Antibody replacements against a Sphingomonas diacylglycerol kinase family protein

The target, a Sphingomonas sp. diacylglycerol kinase family protein or possibly one domain of it: MDTLPRSAALVVNTKSRRGQDAFRDACRLLREAGVELISAHPVPKPDQLVKTVCEVVRDGAPMVIIGGGDGSLSSSVDHLVGTDAVFAVLPLGT

The starting antibody Fv: VH: EVQLQESGPGLVKPGGSLSLSCAASGFTVEESYMSWVRQTPERGLEWVAYIVAYIDTPYAPSTVKGRFTVSRDNAKNTLYLQMNSLTSEDTAVYYCAANKGPSGIALDYWGQGTLVTVSS VL: DIQMTQSPASLSASVGDRVTITCRASENIKDRLAWYQQKPGKSPKLLVYNADDLEEGVPSRFSGSGSGTDFSLTISSLQPEDFATYYCQHGDYKTWTFGSGTKLEIK

The predicted pose of the binder on its target:
């Protein structure tokens, strides 16, 4: 892949103790890096994370950035193999 | 229960400006996709602005881009539409609308509408 | 930009009839289509999203179908409260386009 989409949806697992701060940090860092956020979703319930990612993909998001702890990041990506969207992970501090 | 209540003046002269507001209750505007949709008998429903949940990136179609700006005040739980350089083509009923889910495509809550008349 | 063409523009039917309203997109929109009902003097009401998912509280006599470019809304047994104007709408993360509407009138 020679280029990445400039636009992305952000989905952050916010169940952790610092989840709201991590969500704000992710939004700021991505915008400073020149990413156009087309949507942003703080998701406190892990069982809603995959659903939210699926819905933003269905809405036509060219890239989905998934933030959170290592375990939730890995399981979310595994569900989405074979879709047209570009996926990226953003490890957020613990 | 979810409610959306539009307010704002109904009459303006061509070339003028107008700001519409939409007070929300039963949900948080910051957490929702919010839209303005206008309607005339001749043109039907037309999307004119939307703002993304949690971020303040506004979107507008080319028909109104540069003239209409959507914004929100999360402390007041209120959505706004600033309309500039108005012409008679902008005369319509304006609806505030929302989707509370993670998808922004379909609008499951609508206000009652407010009439904006642009006339000499 | 994506255009949505609704047909027919108007339709007369009787209580108990089965009616079908169609909507065609100018390009493949997958299942990114919604249907709305609007009665005179009222705001639109969402009926169907994702082409065939029925909104909560909407009677089961309503159903949506289609994908790609051709979509339909069907009312299996028309009731007096179903006489209204119906709109289709395409949307994705950046644009939304409404159809021109189909007015359903009592015969």
């Amino acid at each position: 892949m020679d280029t990445l989409p400039r636009s992305a949806a952000l989905v952050v697992n916010t169940k952790s103790r610092r989840g709201q701060d991590a969500f704000r940090d992710a939004c700021r860092l991505l915008r400073e890096a020149g990413v156009e956020l087309i949507s942003a979703h703080p998701v406190p319930k892990p069982d809603q994370l995959v659903k939210t990612v699926c819905e933003v993909v269905r809405d036509g998001a060219p890239m989905v950035i998934i933030g959170g702890g290592d375990g939730s990041l890995s399981s979310s990506v595994d569900h989405l193999v074979g879709t047209d969207a570009v996926f990226a992970v953003l490890p957020l501090g613990t | 229960e979810v409610q959306l209540q539009e307010s704002g003046p109904g009459l303006v002269k061509p070339g003028g400006s107008l700001s519409l507001s939409c007070a929300a209750s039963g949900f948080t505007v910051e957490e929702s996709y919010m839209s303005w949709v206008r309607q005339t008998p001749e043109r039907g429903l037309e999307w004119v602005a939307y703002i993304v949940a949690y971020i303040d990136t506004p979107y507008a179609p080319s028909t109104v881009k540069g003239r209409f700006t959507v914004s929100r005040d999360n402390a007041k739980n209120t959505l706004y539409l600033q309309m500039n350089s108005l012409t008679s083509e902008d005369t319509a009923v304006y609806y505030c609308a929302a989707n509370k889910g993670p998808s922004g495509i379909a609008l499951d809550y609508w206000g009652q509408g407010t009439l904006v008349t642009v006339s000499s | 930009d994506i255009q949505m063409t609704q047909s027919p523009a108007s339709l007369s039917a009787s209580v108990g009839d089965r009616v079908t309203i169609t909507c065609r997109a100018s390009e493949n929109i997958k299942d990114r289509l919604a249907w709305y009902q609007q009665k005179p003097g009222k705001s639109p009401k969402l009926l169907v999203y994702n082409a065939d998912d029925l909104e909560e509280g909407v009677p089961s006599r309503f159903s949506g179908s289609g994908s790609g470019t051709d979509f339909s809304l069907t009312i299996s047994s028309l009731q007096p409260e179903d006489f209204a104007t119906y709109y289709c709408q395409h949307g994705d993360y950046k644009t939304w386009t409404f159809g021109s509407g189909t007015k359903l009138e009592i015969k």

Nothing here was measured: all structures and effects are predictions. Numbering is sequential along each chain. Antibody residues are marked heavy or light, and unmarked residues belong to the target.

The site spanned two target helices and the strand and loops beside them. Initially, heavy CDR-H2 lay against F23, R31 and the stretch from L37 to P42, while CDR-H3 reached E55 and D59. The light chain met I38, D84 and the region from R58 to P62. Each mutant was made from, and compared with, the best design so far, called the baseline.

1. Heavy I55V/light D92T was predicted to come out ahead of the starting design, and became the baseline. In CDR-H2, the shorter heavy V55 kept the isoleucine's contacts with R31 and L37 and added C27, while heavy T57 gained a hydrogen bond to the L37 backbone. Light position 92 only grazed D59 before and after. Removing an acid near that aspartate may have helped, but the replacements were not separated.

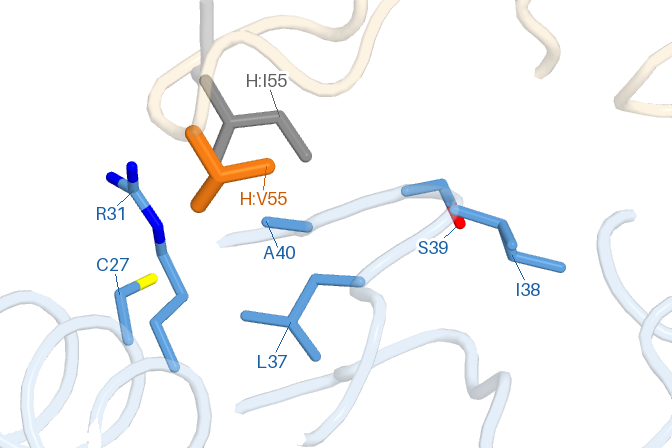
Heavy I55V near C27, R31 and L37, with the old side chain gray, the new one orange and target residues blue. In every panel, a dashed line is a polar contact in that particular model; the description keeps to bonds found in a majority of the models.

2. For heavy Y33Q/P58T/I105T with light K94F, the computed verdict on binding was improvement, and all were carried forward. Heavy T105 added a hydrogen bond to D59, plausibly a better partner for a carboxylate than isoleucine. Light F94 reached the nonpolar I38 and P62, where lysine had made no lasting contact. Heavy Q33 gave up the tyrosine's contacts with S39, A40 and H41, and heavy position 58 stayed out of contact. The gain belonged to the set.

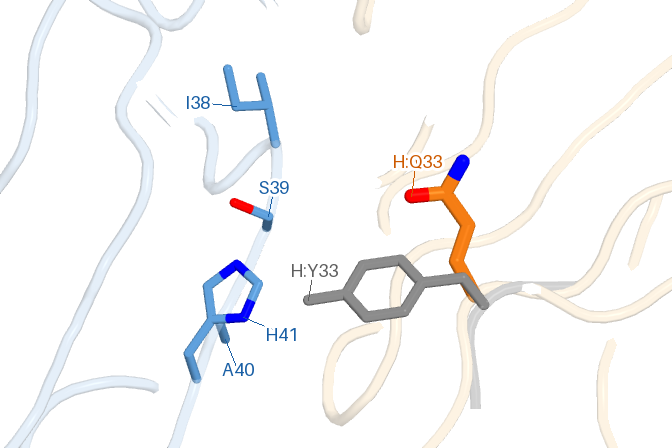
Heavy Y33Q beside S39, A40 and H41.

3. What heavy Y54A/Y59F with light N50G/F94L did to predicted binding was weaken it greatly. Heavy A54 touched only C27, abandoning the ring's contacts with F23, A40 and P42. Heavy F59 lacked the hydroxyl that had bonded to E36, and light L94 lost I38 and P62. A new backbone hydrogen bond from light G50 to R58 evidently did not compensate.

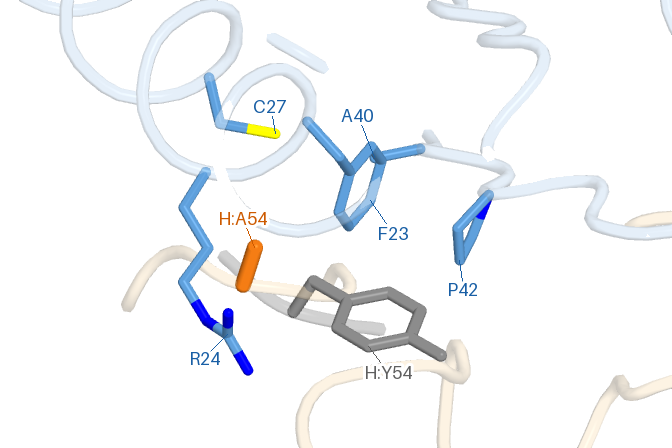
Heavy Y54A with F23, C27, A40 and P42.

4. Against the baseline, heavy T105N with light R32K/N50V/Y93G lost on predicted affinity. Light Y93, in CDR-L3, had spread across I38, S39, V56 and D59 to A61, hydrogen bonding to S39 and the D59 backbone. Glycine kept none of this, a likely cost. Light K32 also lacked the arginine's salt bridge to D59. Heavy N105 still bonded to D59, and light position 50 made no steady contact either way.

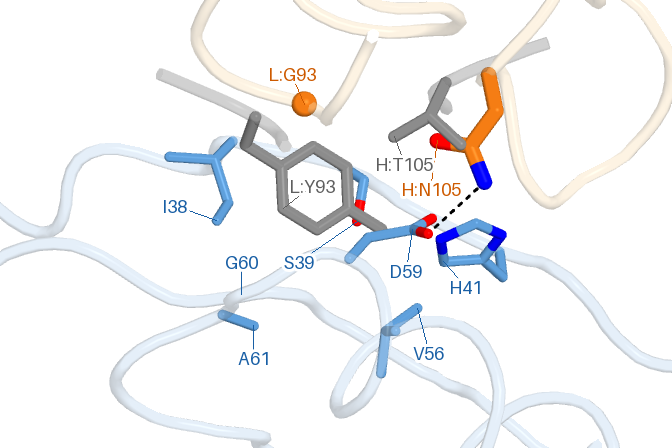
Light Y93G and heavy T105N around I38, S39, V56 and D59.

5. Heavy V52A was expected to finish ahead of the baseline, and replaced it. The valine had pressed against I38 and S39, which alanine merely brushed. Its neighbours gained, however: heavy Y50 formed a hydrogen bond to the I38 backbone, and heavy Y59 reached the same residue. The smaller side chain probably let CDR-H2 settle better against the target.

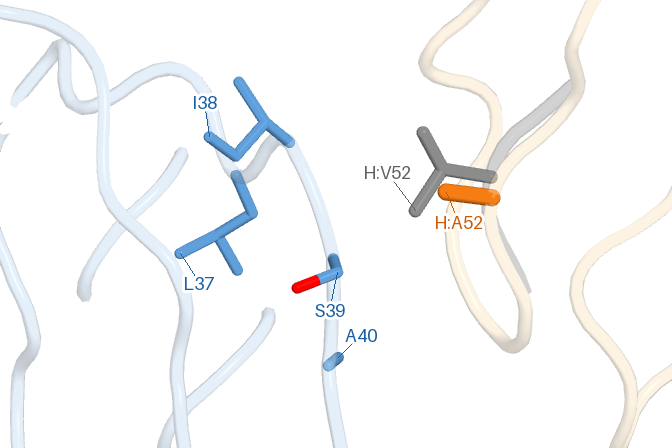
Heavy V52A facing I38 and S39.

6. With heavy G104K, the predicted verdict was impaired binding, and the baseline stayed. The lysine kept the glycine's backbone hydrogen bond to D59, touched H41 and formed a salt bridge with E55. But heavy P102 lost T52 and E55, and heavy T105 lost its bond to D59. The long side chain seemed to displace the rest of CDR-H3, costing more than the charge pair returned.

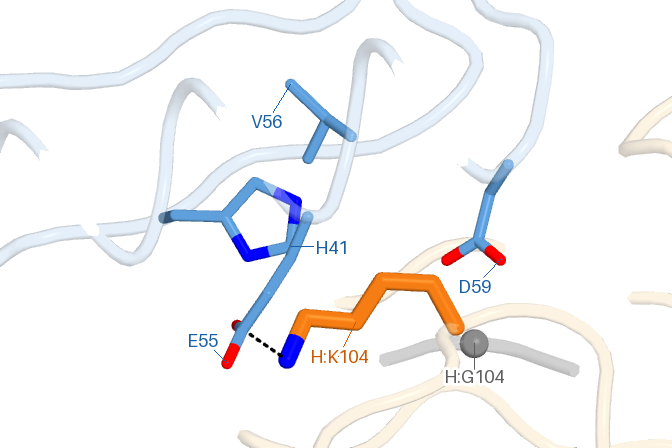
Heavy G104K among H41, E55 and D59.

7. Heavy Y54Q/P102L with light R32Y/T92S weakened modelled binding severely. Heavy Q54 touched the same residues as the tyrosine, though a flexible amide presumably suited F23 and P42 less than a ring. Heavy L102 kept T52 but lost E55, and light Y32 lost the arginine's hydrogen bond to the R58 backbone. Light S92 still only skimmed D59. No single cause could be picked out.

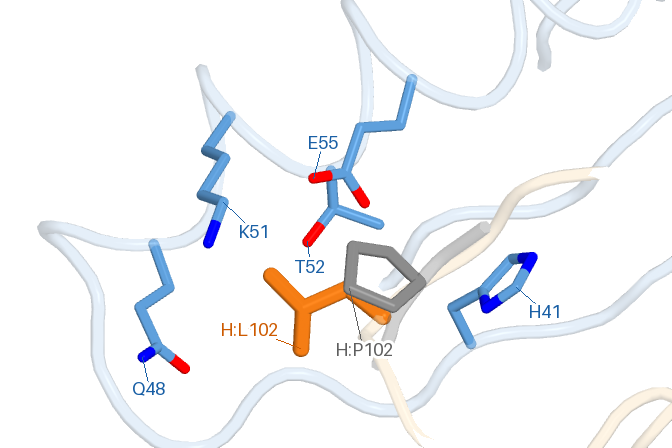
Heavy P102L near T52 and E55.

8. Against the baseline, heavy G104A/light W96I roughly tied on predicted affinity, and was not adopted. Heavy A104 preserved the backbone hydrogen bond to D59, and neither residue at light position 96 engaged the target steadily. There appeared to be room for a methyl group at heavy position 104, with no evident benefit.

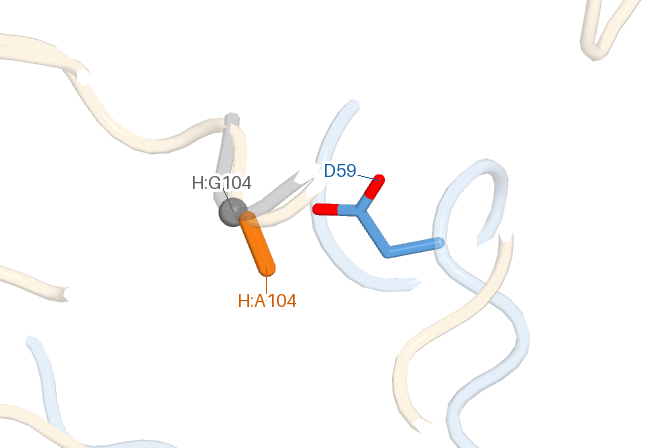
Heavy G104A next to D59.

9. Heavy Y50I was predicted to fall far behind the baseline. Isoleucine could not supply the tyrosine's hydrogen bond to the I38 backbone and made no lasting target contact. Light N50 also lost its bond to E55. This single replacement suggested that the tyrosine's reach and hydroxyl mattered, perhaps along with support from its ring for the surrounding loops.

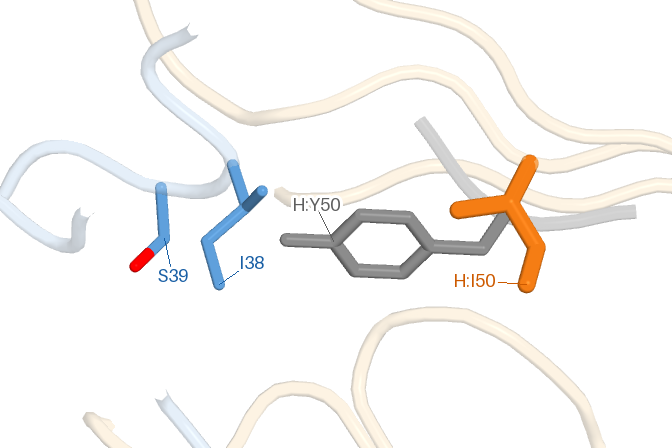
Heavy Y50I opposite I38 and S39.

10. For heavy Q33Y/A52T/T105I with light F94K, the computed verdict was a large impairment. Restoring heavy Y33 brought hydrogen bonds to S39 and H41, but heavy I105 could not hydrogen bond to D59 and light K94 left I38. Heavy T52 leaned on I38 while heavy Y50 lost its bond there, echoing the earlier arrangement with the similarly shaped valine.

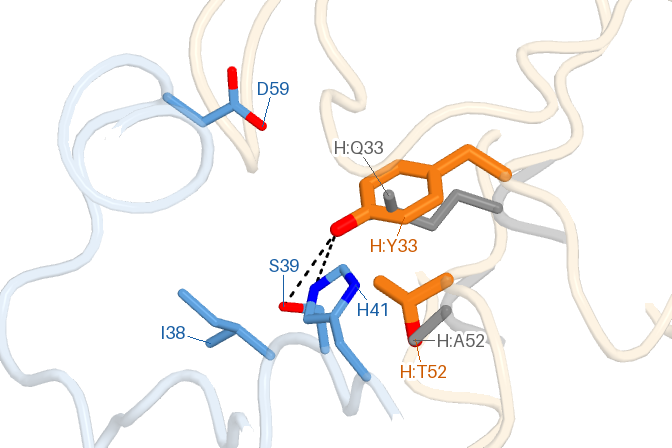
Heavy Q33Y and A52T along I38, S39 and H41.

11. What heavy A52W/Y59S/S103K with light Y93H did to expected binding was weaken it sharply. Bulky heavy W52 lay against I38 and S39, and again heavy Y50 lost its hydrogen bond, consistent with crowding. Heavy S59 lost E36 and I38, and heavy K103 found no steady partner despite the nearby acids. Light H93 retained bonds to S39 and D59 but no longer covered G60 and A61.

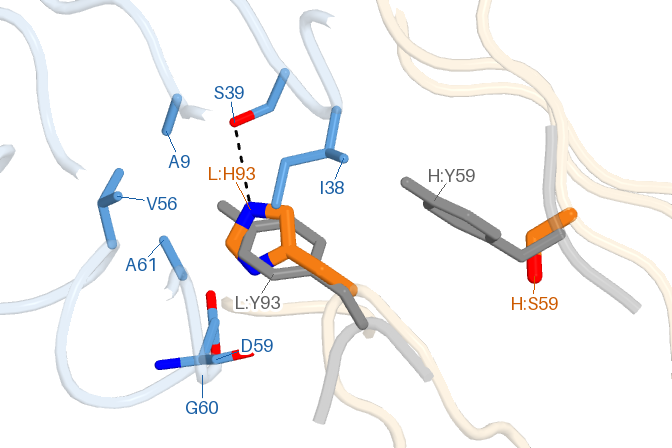
Light Y93H and heavy Y59S with I38, S39, D59, G60 and A61.

12. Against the baseline, heavy A52P lost on modelled affinity. Proline made firmer contact with I38 than alanine had, while light N50 lost its hydrogen bond to E55. These changes did not clearly explain the result, though proline's added bulk or rigid backbone may have strained CDR-H2.

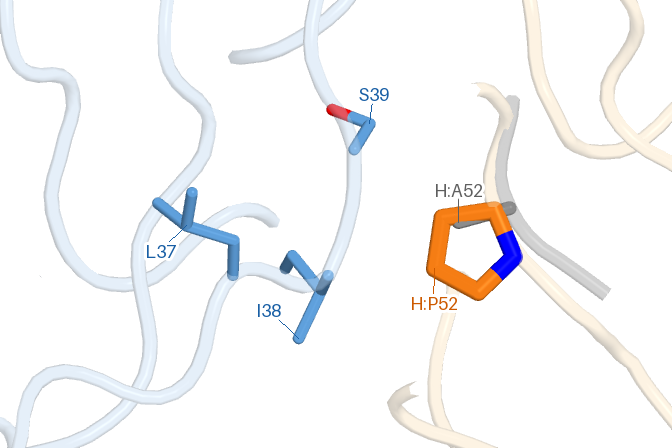
Heavy A52P beside L37, I38 and S39.

13. Heavy K100L/G104A was expected to come out well behind the baseline. Heavy position 100 had no steady target contact with either side chain, and heavy A104 kept its bond to D59. Elsewhere, heavy S103 gained a bond to D59, but heavy P102 lost T52 and light N50 lost E55. Since heavy A104 had been tolerated in mutant 8, suspicion fell on heavy K100L, perhaps acting through the shape or charge of CDR-H3.

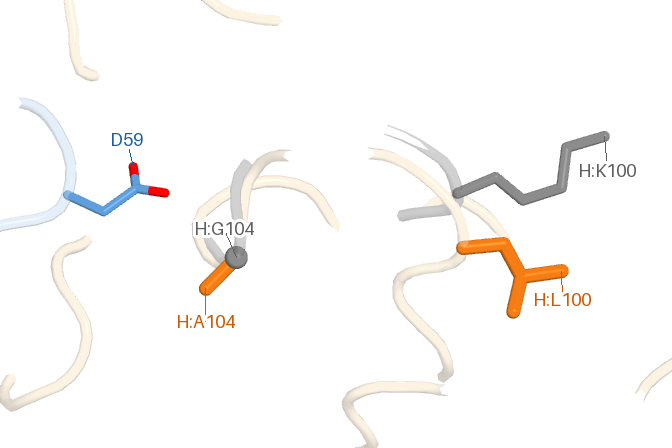
Heavy G104A and K100L, with D59.

14. With heavy E30Q/A53V/G104R and light Y93E, the predicted verdict was severe impairment. The antibody could not be placed reliably, so its new contacts were unknown. The replacements removed heavy E30's salt bridge to R24, enlarged heavy positions 53 and 104, and swapped the light Y93 ring for an acid where it had met D59. Any of these could have contributed.

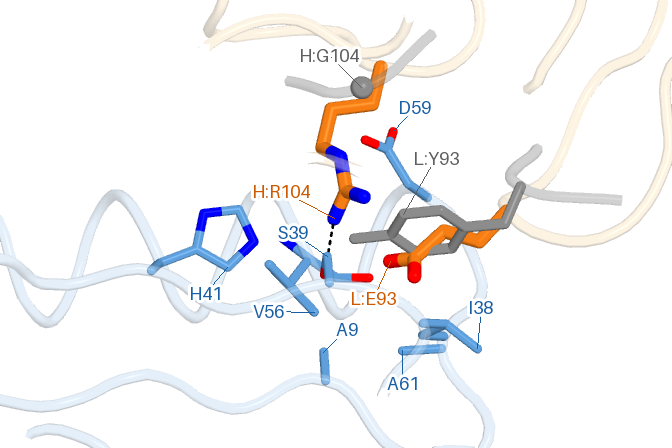
Light Y93E and heavy G104R, with I38, S39, H41 and D59.

15. Heavy T57A/G104R with light D31N/N50T greatly weakened computed binding. Like lysine before it, heavy R104 paired with E55 while heavy P102 and T105 lost contacts. Heavy A57 gave up the threonine's hydrogen bond to the L37 backbone. Neutral light N31 lost the salt bridge to R58, and light T50 lost hydrogen bonds to E55 and R58, so several polar links went at once.

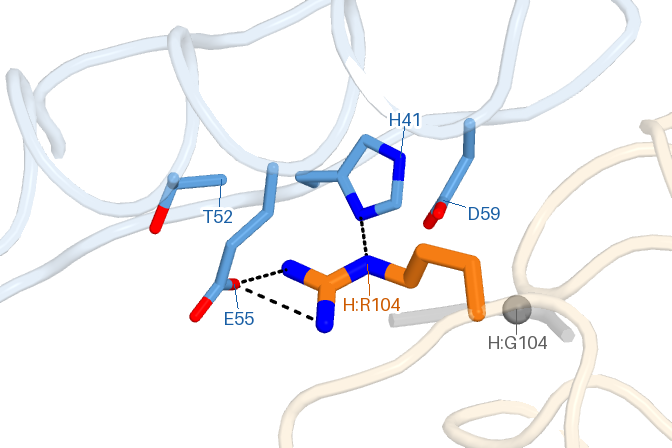
Heavy G104R near H41, T52, E55 and D59.

16. Against the baseline, heavy V55S/P102A lost on predicted affinity. Heavy S55 traded the valine's contacts with C27, R31 and L37 for a hydrogen bond to the L37 backbone, whereas heavy A102 still touched T52 and E55. Lost nonpolar packing was the likelier cause, although removing proline could also have loosened CDR-H3.

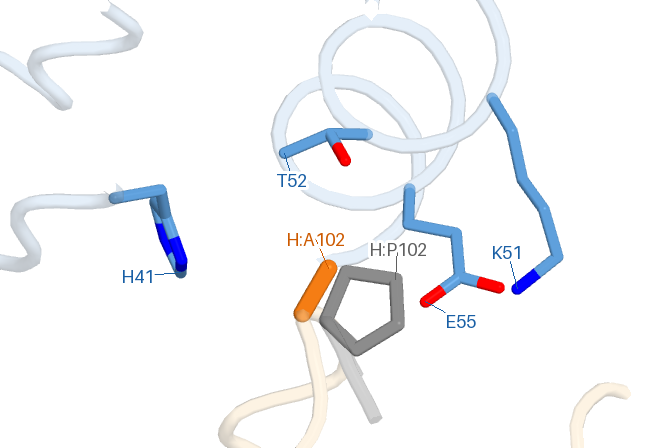
Heavy P102A beside T52 and E55.

17. Heavy Y50F/Y54R/G104S with light Y93F was predicted to finish far behind the baseline. Both phenylalanines lacked a bonding hydroxyl: heavy F50 lost the I38 backbone, and light F93 lost its hydrogen bond to S39 while keeping much of its packing. Heavy R54 touched F23 and P42 but not A40. Heavy S104 kept its backbone bond to D59, though heavy P102 lost T52 and heavy T105 its bond to D59.

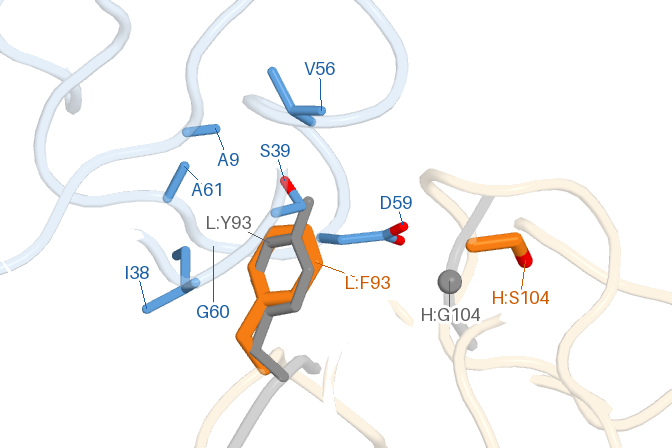
Light Y93F and heavy G104S around I38, S39, V56 and D59.

The best design overall was mutant 5, carrying heavy Y33Q/V52A/I55V/P58T/I105T and light D92T/K94F. Its interface was modelled with confidence, and its predicted binding was far better than the start's.

Its sequence: VH: EVQLQESGPGLVKPGGSLSLSCAASGFTVEESQMSWVRQTPERGLEWVAYIAAYVDTTYAPSTVKGRFTVSRDNAKNTLYLQMNSLTSEDTAVYYCAANKGPSGTALDYWGQGTLVTVSS VL: DIQMTQSPASLSASVGDRVTITCRASENIKDRLAWYQQKPGKSPKLLVYNADDLEEGVPSRFSGSGSGTDFSLTISSLQPEDFATYYCQHGTYFTWTFGSGTKLEIK

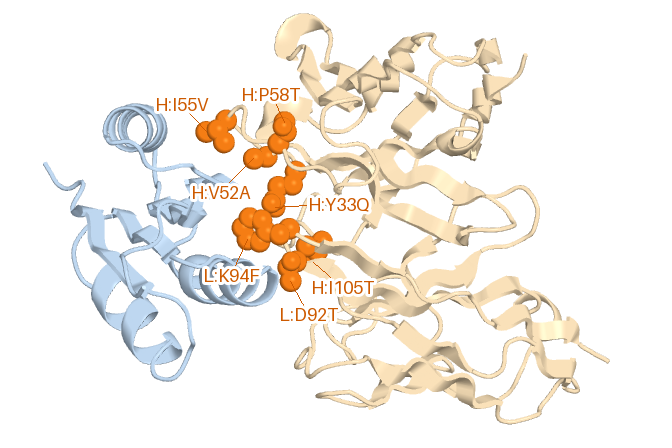
The final complex, with the target pale blue, the antibody pale orange and side chains that differ from the start as orange spheres.

The predictions favored a binder that gripped the stretch from E36 to S39 with both rings and hydroxyls. That meant tyrosine at heavy 50 for the I38 backbone, threonine at heavy 57 for the L37 backbone, tyrosine at heavy 59 for E36 and tyrosine at light 93 for S39 and the loop around D59. Alanine at heavy 52 apparently left them room. Nonpolar contact came from heavy Y54 against F23 and P42, heavy V55 against C27 and L37, and light F94 against I38.

Around E55 and D59, the predictions favored a compact CDR-H3, with heavy P102, glycine or alanine at heavy 104, and a hydrogen-bonding side chain such as heavy T105. R58 was met by light D31, R32 and N50, and R24 by the acidic heavy E30. The clearest things to avoid, each tested alone, were isoleucine at heavy 50, valine or proline at heavy 52, and lysine at heavy 104. The other preferences rested on combined replacements and were less certain, including the case for keeping heavy K100 despite its lack of steady target contact.